The target is a PadR N-terminal domain-containing transcription regulator, with this sequence: MDTEPHLKKFQKELAAGTVSLVLLAVLARSDEPLYGYQIAKRLEQTGDPLLGGRQSALYPVLRNLSAAGLAESHVEPSVAGPPRRYYRITALGRAVLDAWLATWNTTRDTVDSVLKGLPK

The starting design is an 83-residue minibinder: SEAEVKEYVRKLKPLAEYYDEELLFKLFKEDENGKVVFNESVQLSDQTQVSIFLSVAEAGDTDKLRAILENPNLRAVLEEKAQ

Backbone model:
């Protein structure tokens, strides 16, 4: 009767299915390019452990978004720190985000509909 | 202190080099009380340590900054490079 492994597995599967949506949305909401540390801090401030408590996990996702052409990056010098890799959403990324949001809304409604029958 | 951090930043800024930012997040962990501490098992060049310090200071990340400055080995690197 150990529920902990099943909960961790479920949380990992949810993160894997949603983290790209959330990261692309973070970039889309920003008027300025963001570097990874800024993205991580914004996610931490929401209080939700979407990355499973491992903020370094955002970097493989950012690389995948860049490889798919949904985000792009460039290295810029900084006033007080080392050069940093900044990310921004592309025009394709915005179009894809719109489609992902529609899919998410349908998925959320379907899941919520099924879950309503369960005791709270 | 804030004044000490500003002096390190001023002296070390010319040494800043690009580094893999993913390393920054692997280097810090939380102990059982939630205190941010340094993951001593990772070997880093002095140059990377300087760049990480500058990143943390620029971000205003007081928990990570405290962890760096309380680490005698990291602090010794900062002092040596600031000379």
């Amino acid at each position: 009767m150990d529920t902990e492994p099943h909960l961790k597995k479920f949380q990992k599967e949810l993160a894997a299915g949603t983290v790209s949506l959330v990261l692309l949305a973070v970039l889309a909401r920003s008027d300025e390019p963001l570097y990874g540390y800024q993205i991580a801090k914004r996610l931490e401030q929401t209080g939700d452990p979407l990355l499973g408590g491992r903020q370094s996990a955002l970097y493989p996702v950012l690389r995948n978004l860049s490889a798919a052409g949904l985000a792009e990056s460039h290295v810029e010098p900084s006033v007080a720190g080392p050069p940093r890799r900044y990310y921004r959403i592309t025009a394709l990324g915005r179009a894809v985000l719109d489609a992902w949001l529609a899919t998410w809304n349908t998925t959320r409604d379907t899941v919520d509909s099924v879950l309503k029958g369960l005791p709270k | 202190s804030e004044a000490e951090v500003k002096e390190y930043v001023r002296k070390l800024k010319p040494l800043a080099e690009y580094y893999d930012e993913e390393l920054l997040f692997k280097l810090f962990k939380e102990d059982e009380n939630g205190k941010v501490v340094f993951n001593e098992s990772v070997q880093l060049s002095d140059q990377t340590q300087v760049s990480i310090f500058l990143s943390v200071a620029e971000a205003g990340d007081t928990d990570k900054l405290r962890a760096i400055l309380e680490n005698p080995n990291l602090r010794a690197v900062l002092e040596e490079k600031a000379q």

The site has a helical part, including target Y37, Y59 and R63, and a loop running from target S78 to P83 into a strand that bears R84 and R85. The binder's second helix lies against the helical part, while its first and third helices and the loop after the first meet the target loop. All structures and outcomes here are computed, and none has been checked by experiment. Each mutant is compared with the parent, meaning the best design so far.

Binder E22, in helix 2, rests against target Y59 and forms a salt bridge with R63. What is the verdict on E22G? It is predicted to be detrimental, and the mutant cannot be placed reliably on the target. Glycine has no side chain to make either contact, and its flexibility may also loosen the helix.

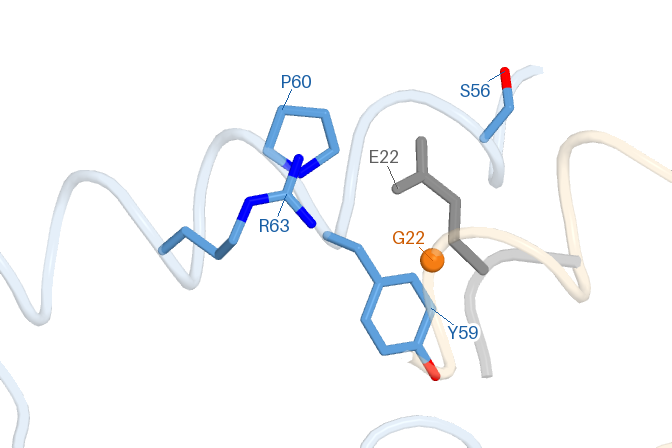
E22G is shown with the old residue in gray, the new one in orange, and target S56, Y59, P60 and R63 in blue. Dashes in these pictures mark polar contacts in a single prediction; the description keeps to bonds found in a majority of the models.

Binder A16 sits in a loop against target P82. Is binding enhanced by A16M together with E22F, which replaces the partner of target Y59 and R63? No, predicted binding is greatly diminished. No dependable arrangement emerges. Lost charge pairing and crowding near the proline are both plausible causes, but this mutant cannot separate them.

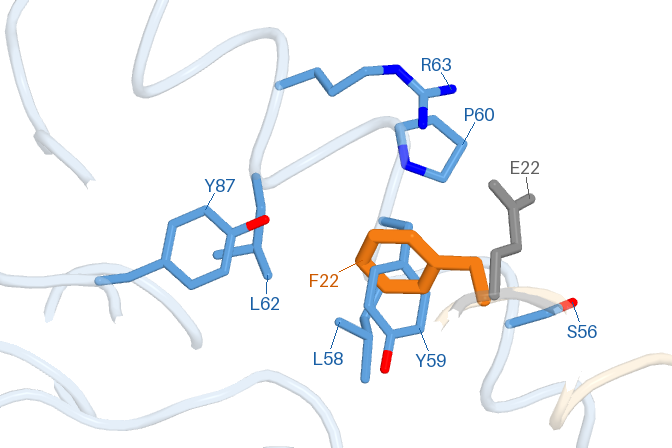
E22F is overlaid on the parent's pose, near target Y59, P60 and R63.

In helix 3, binder S55 touches target P82 and hydrogen-bonds with R84 through backbone and side chain. Does S55D affect binding? It seems to: modelled binding weakens, and the binder's placement becomes uncertain. An acid near an arginine looks attractive, but this spot may suit only a small, neutral side chain.

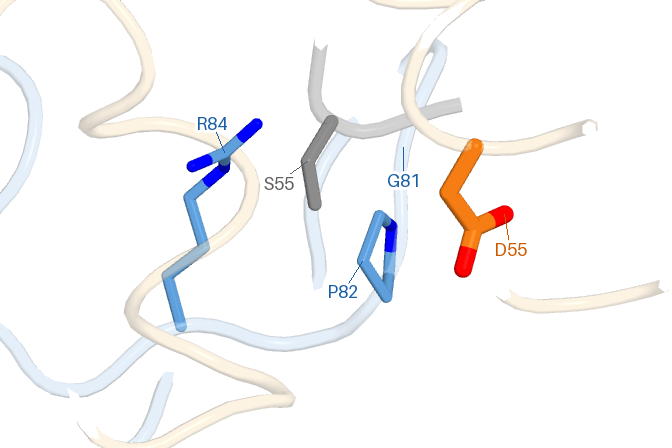
S55D is overlaid on the parent's pose, beside target G81, P82 and R84.

Binder loop residue E17 only grazes target P82 and P83, while binder S51, in helix 3, lies against P82. In which direction do E17K and S51N push binding? Upward, in the prediction, and both are carried forward. The new residues make much the same contacts as the old, while binder E21 stops packing against target Y37 and binder S55 against target P82. These contacts do not explain the gain, and neither replacement can be credited alone.

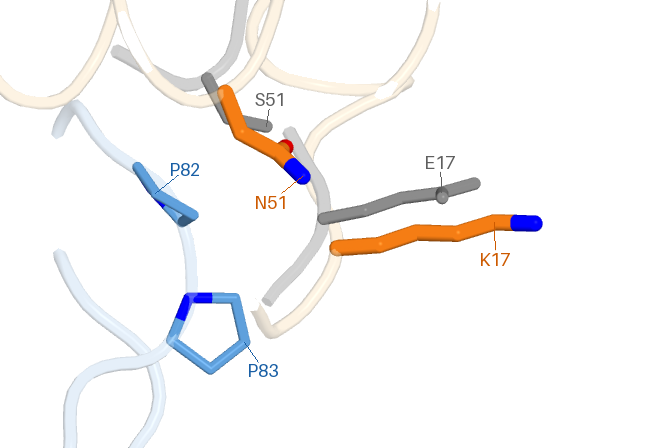
E17K and S51N are shown with target P82 and P83.

Binder A59, in helix 3, leans on target Y37. Should A59D be considered a gain-of-binding mutant? Yes, it is predicted to gain binding, and it becomes the parent. The aspartate stays against target Y37 and adds a hydrogen bond to Y35 and a salt bridge with R84. Binder E21 also shifts, trading hydrogen bonds with target G36 and Y59 for contact with R84 and a hydrogen bond to the R85 backbone. The short acid probably helps by reaching polar partners that alanine cannot engage.

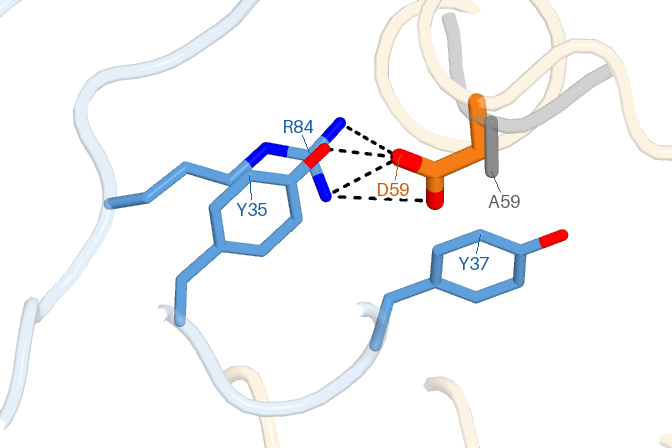
A59D is shown with target Y35, Y37 and R84.

Binder K13, in helix 1, touches target A80, and binder D59 engages target Y35, Y37 and R84. Is K13I with D59Y enhancing, neutral or detrimental? Strongly detrimental to predicted affinity. The isoleucine still meets target A80, and the tyrosine lies against target Y37 and K41, but the aspartate's hydrogen bond and salt bridge are gone. That loss is a likely cause, though K13I may contribute.

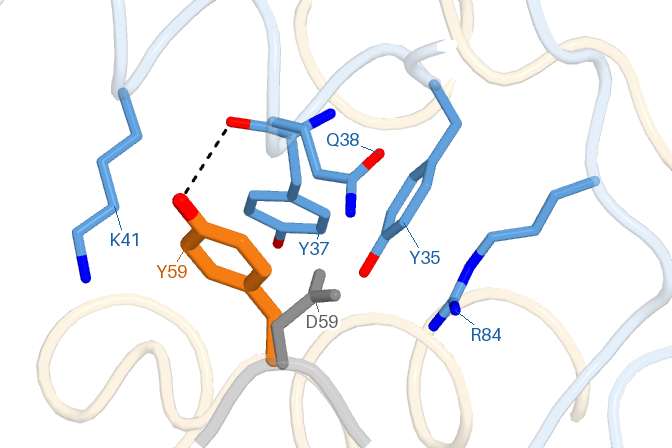
D59Y is shown with target Y35, Y37, Q38, K41 and R84.

Binder K17 brushes target P82 and P83, and binder E22 still meets target Y59 and R63. What is the verdict on K17M with E22R? The computed effect is severely detrimental. Methionine remains at the edge of the interface, while arginine keeps the contact with target Y59 but brings a positive charge close to R63. Binder Y18 and E21 also lose their hydrogen bonds to target R85. Repulsion is the natural suspect, although the replacements are not tested apart.

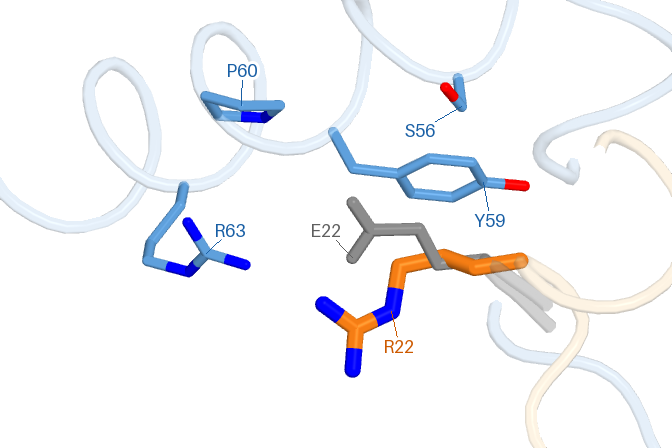
E22R is shown with target S56, Y59, P60 and R63.

In the present parent, binder S55 makes only a backbone hydrogen bond to target R84. Does S55D enhance binding in this setting? No, predicted binding falls sharply. Yet the aspartate touches target P82 and forms a salt bridge with R84, while binder E58 gains contacts and binder L54 loses target P82. A further acid near binder E58 and D59 may cost more in repulsion and lost hydration than its salt bridge repays.

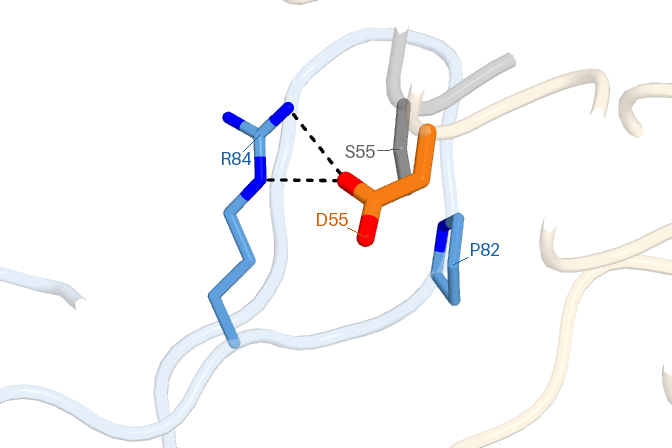
S55D is shown with target P82 and R84.

Binder A16 now nestles against target G81 and P82. Does A16M on its own affect binding? It seems to: expected binding weakens greatly, and no trustworthy placement is found. Alanine probably allows a close approach to the target loop that the longer methionine obstructs.

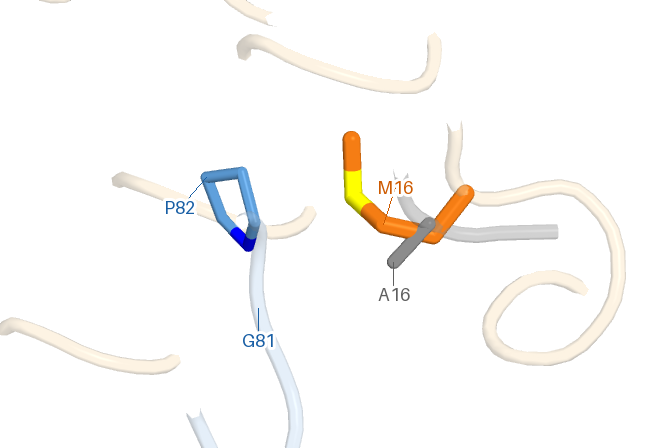
A16M is shown with target G81 and P82.

Return to binder S55 and its backbone hydrogen bond to target R84. Which way does S55Y push binding? Far downward, by prediction. Tyrosine keeps that bond, lies along target P82, P83 and R84, and hydrogen-bonds to the P83 backbone. However, binder A16, Y19 and F25 lose contact with target G81, P82 and Y37, respectively. The large ring seems to gain its contacts at the expense of the surrounding fit.

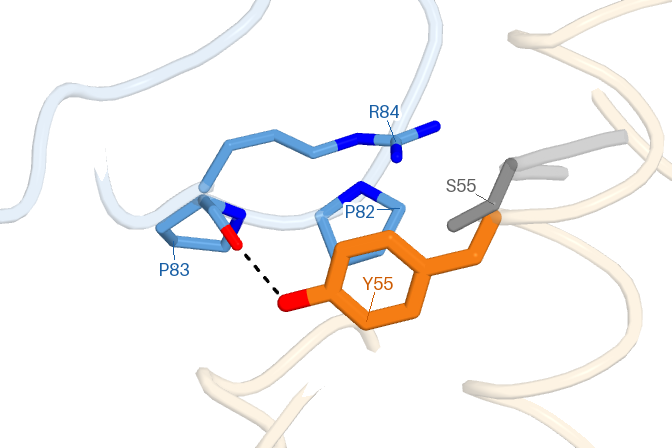
S55Y is shown with target P82, P83 and R84.

Binder D61, in a loop, now only skims target Y37, while binder E22 holds target Y59 and R63. Does E22D with D61M count as a gain of binding? No, it suffers a large predicted loss, leaving no reliable contacts to inspect. Aspartate keeps the charge but may be too short to do glutamate's job. The methionine could also be responsible.

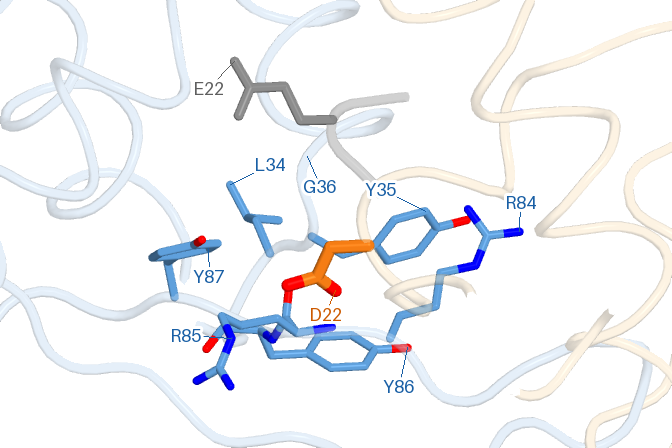
E22D is overlaid on the parent's pose, with target residues including Y35, G36, R84 and R85.

Binder E58, in helix 3, hydrogen-bonds to target S78, touches A80 and forms a salt bridge with R84. How would you classify E58Q combined with D61K, on the fringe of target Y37? Highly detrimental to modelled affinity. Glutamine keeps the target S78 and A80 contacts but offers R84 only a hydrogen bond. Lysine settles against target Y37, and binder F25 loses G36 and Y37. Both replacements make the binder less negative, which probably suits the region around target R84 poorly.

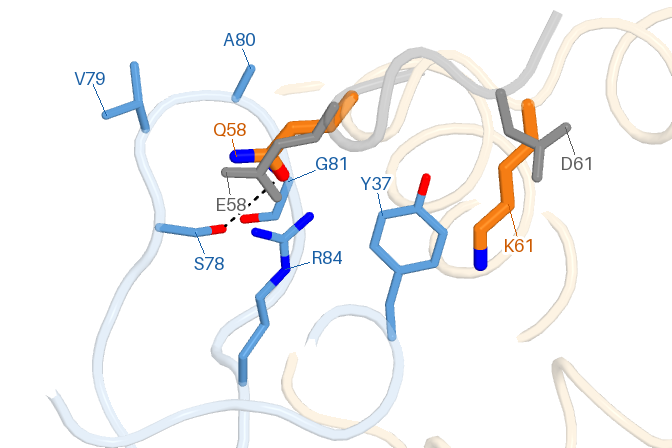
E58Q and D61K are shown with target Y37, S78, A80 and R84.

Binder N71 lies in a loop and has no lasting contact with the target. What is the verdict on N71D? Very detrimental, in the prediction. The aspartate has no lasting contact either, but the binder shifts: its A16 loses target G81, and its E21 loses target R84 and R85. The effect appears indirect, perhaps arising from a change in the loop's shape.

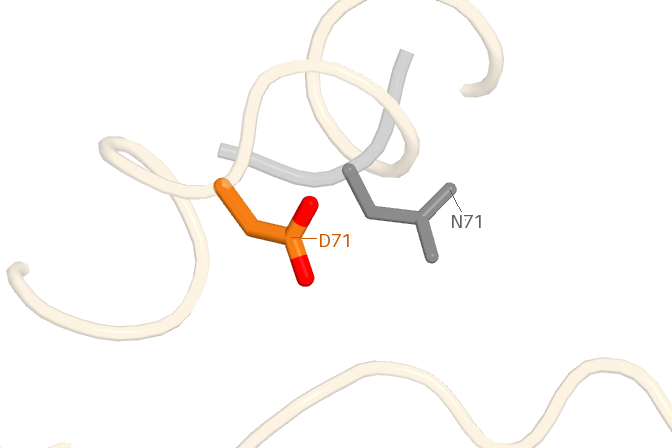
N71D is shown with the parent overlaid on the mutant's pose and no target residue near enough to draw.

Binder L74, in helix 5, also makes no regular contact with the target. Is binding enhanced by L74F? Yes, predicted binding is enhanced, and this mutant becomes the parent. Phenylalanine likewise stays off the target, and the unchanged contacts offer no explanation. Better packing within the binder is one possibility.

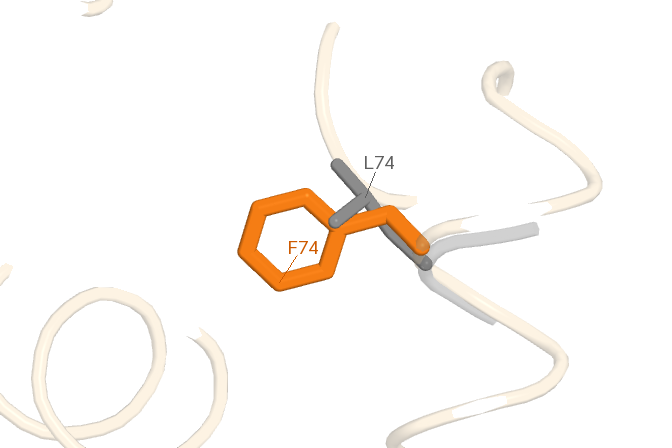
L74F is shown with no target residue near enough to draw.

Binder K13 still rests against target A80. Does K13F affect binding? It seems to: computed binding weakens drastically, and the binder has no well-defined position. Both mutants with a hydrophobic residue here fare badly, so lysine's flexibility or charge may matter more than its modest contact suggests.

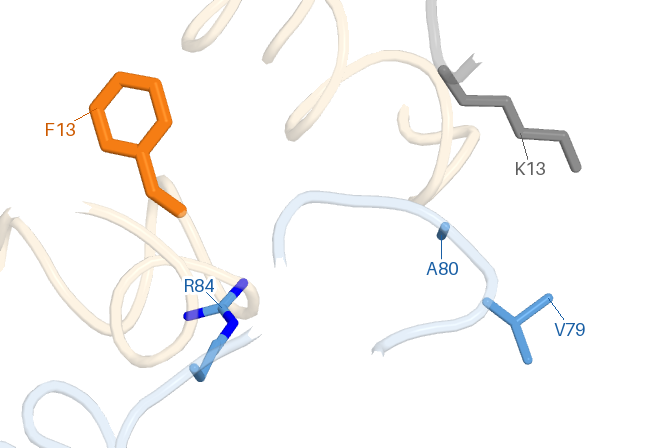
K13F is overlaid on the parent's pose, near target V79, A80 and R84.

Binder K17 has only glancing contact with target P82 and P83. In which direction does K17T push binding? Nowhere; predicted binding stays about where it is, and the parent is kept. Threonine grazes the same prolines, which suggests that this position does not need a positive charge.

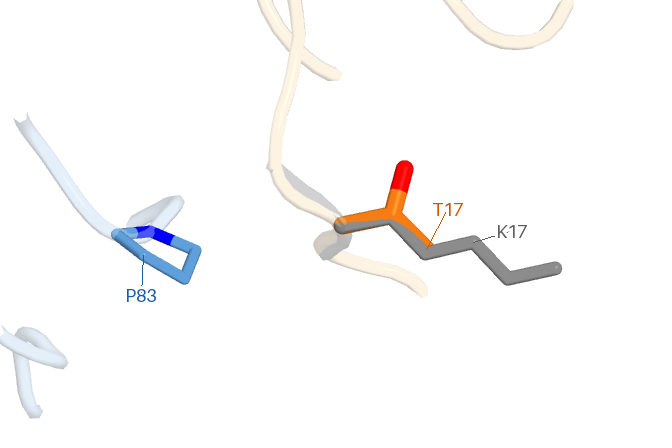
K17T is shown with target P83.

The best design of the series carries E17K, S51N, A59D and L74F. It ranks far above the start, and its interface is predicted with confidence. Its sequence is: SEAEVKEYVRKLKPLAKYYDEELLFKLFKEDENGKVVFNESVQLSDQTQVNIFLSVAEDGDTDKLRAILENPNFRAVLEEKAQ

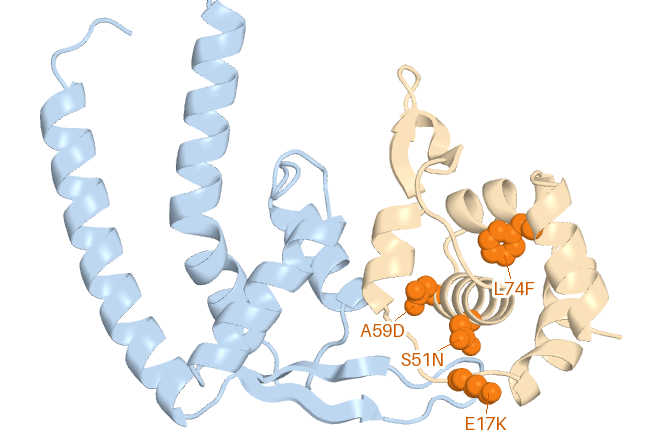
The whole final complex is shown with the target in pale blue, the binder in pale orange, and the side chains that differ from the start as orange spheres.

The predictions favor a binder that meets this target's arginines with well-placed acids. Binder E22 pairs with target R63, while binder E58 and D59 pair with target R84 and hydrogen-bond to S78 and Y35, respectively. Binder E21 also lies against target R84. Aromatic side chains supply much of the packing, though no mutant tests them: binder F25 covers the helical patch around target Y37 and Y59, binder Y18 meets target V75, P83 and R85, and binder Y19 meets target P82.

Near the target loop, the predictions favor small residues at binder positions 16 and 55, lysine at 13, and N51 and L54 against target P82, although N51 is only ever introduced alongside K17. Binder position 17 accepts lysine or threonine. Away from the interface, asparagine is preferred at 71 and phenylalanine at 74. The predictions disfavor bulk at 16 or 55, an acid at 55 or 71, hydrophobic residues at 13, and mutants that give up E22, E58 or D59, even when the replacement makes new contacts of its own.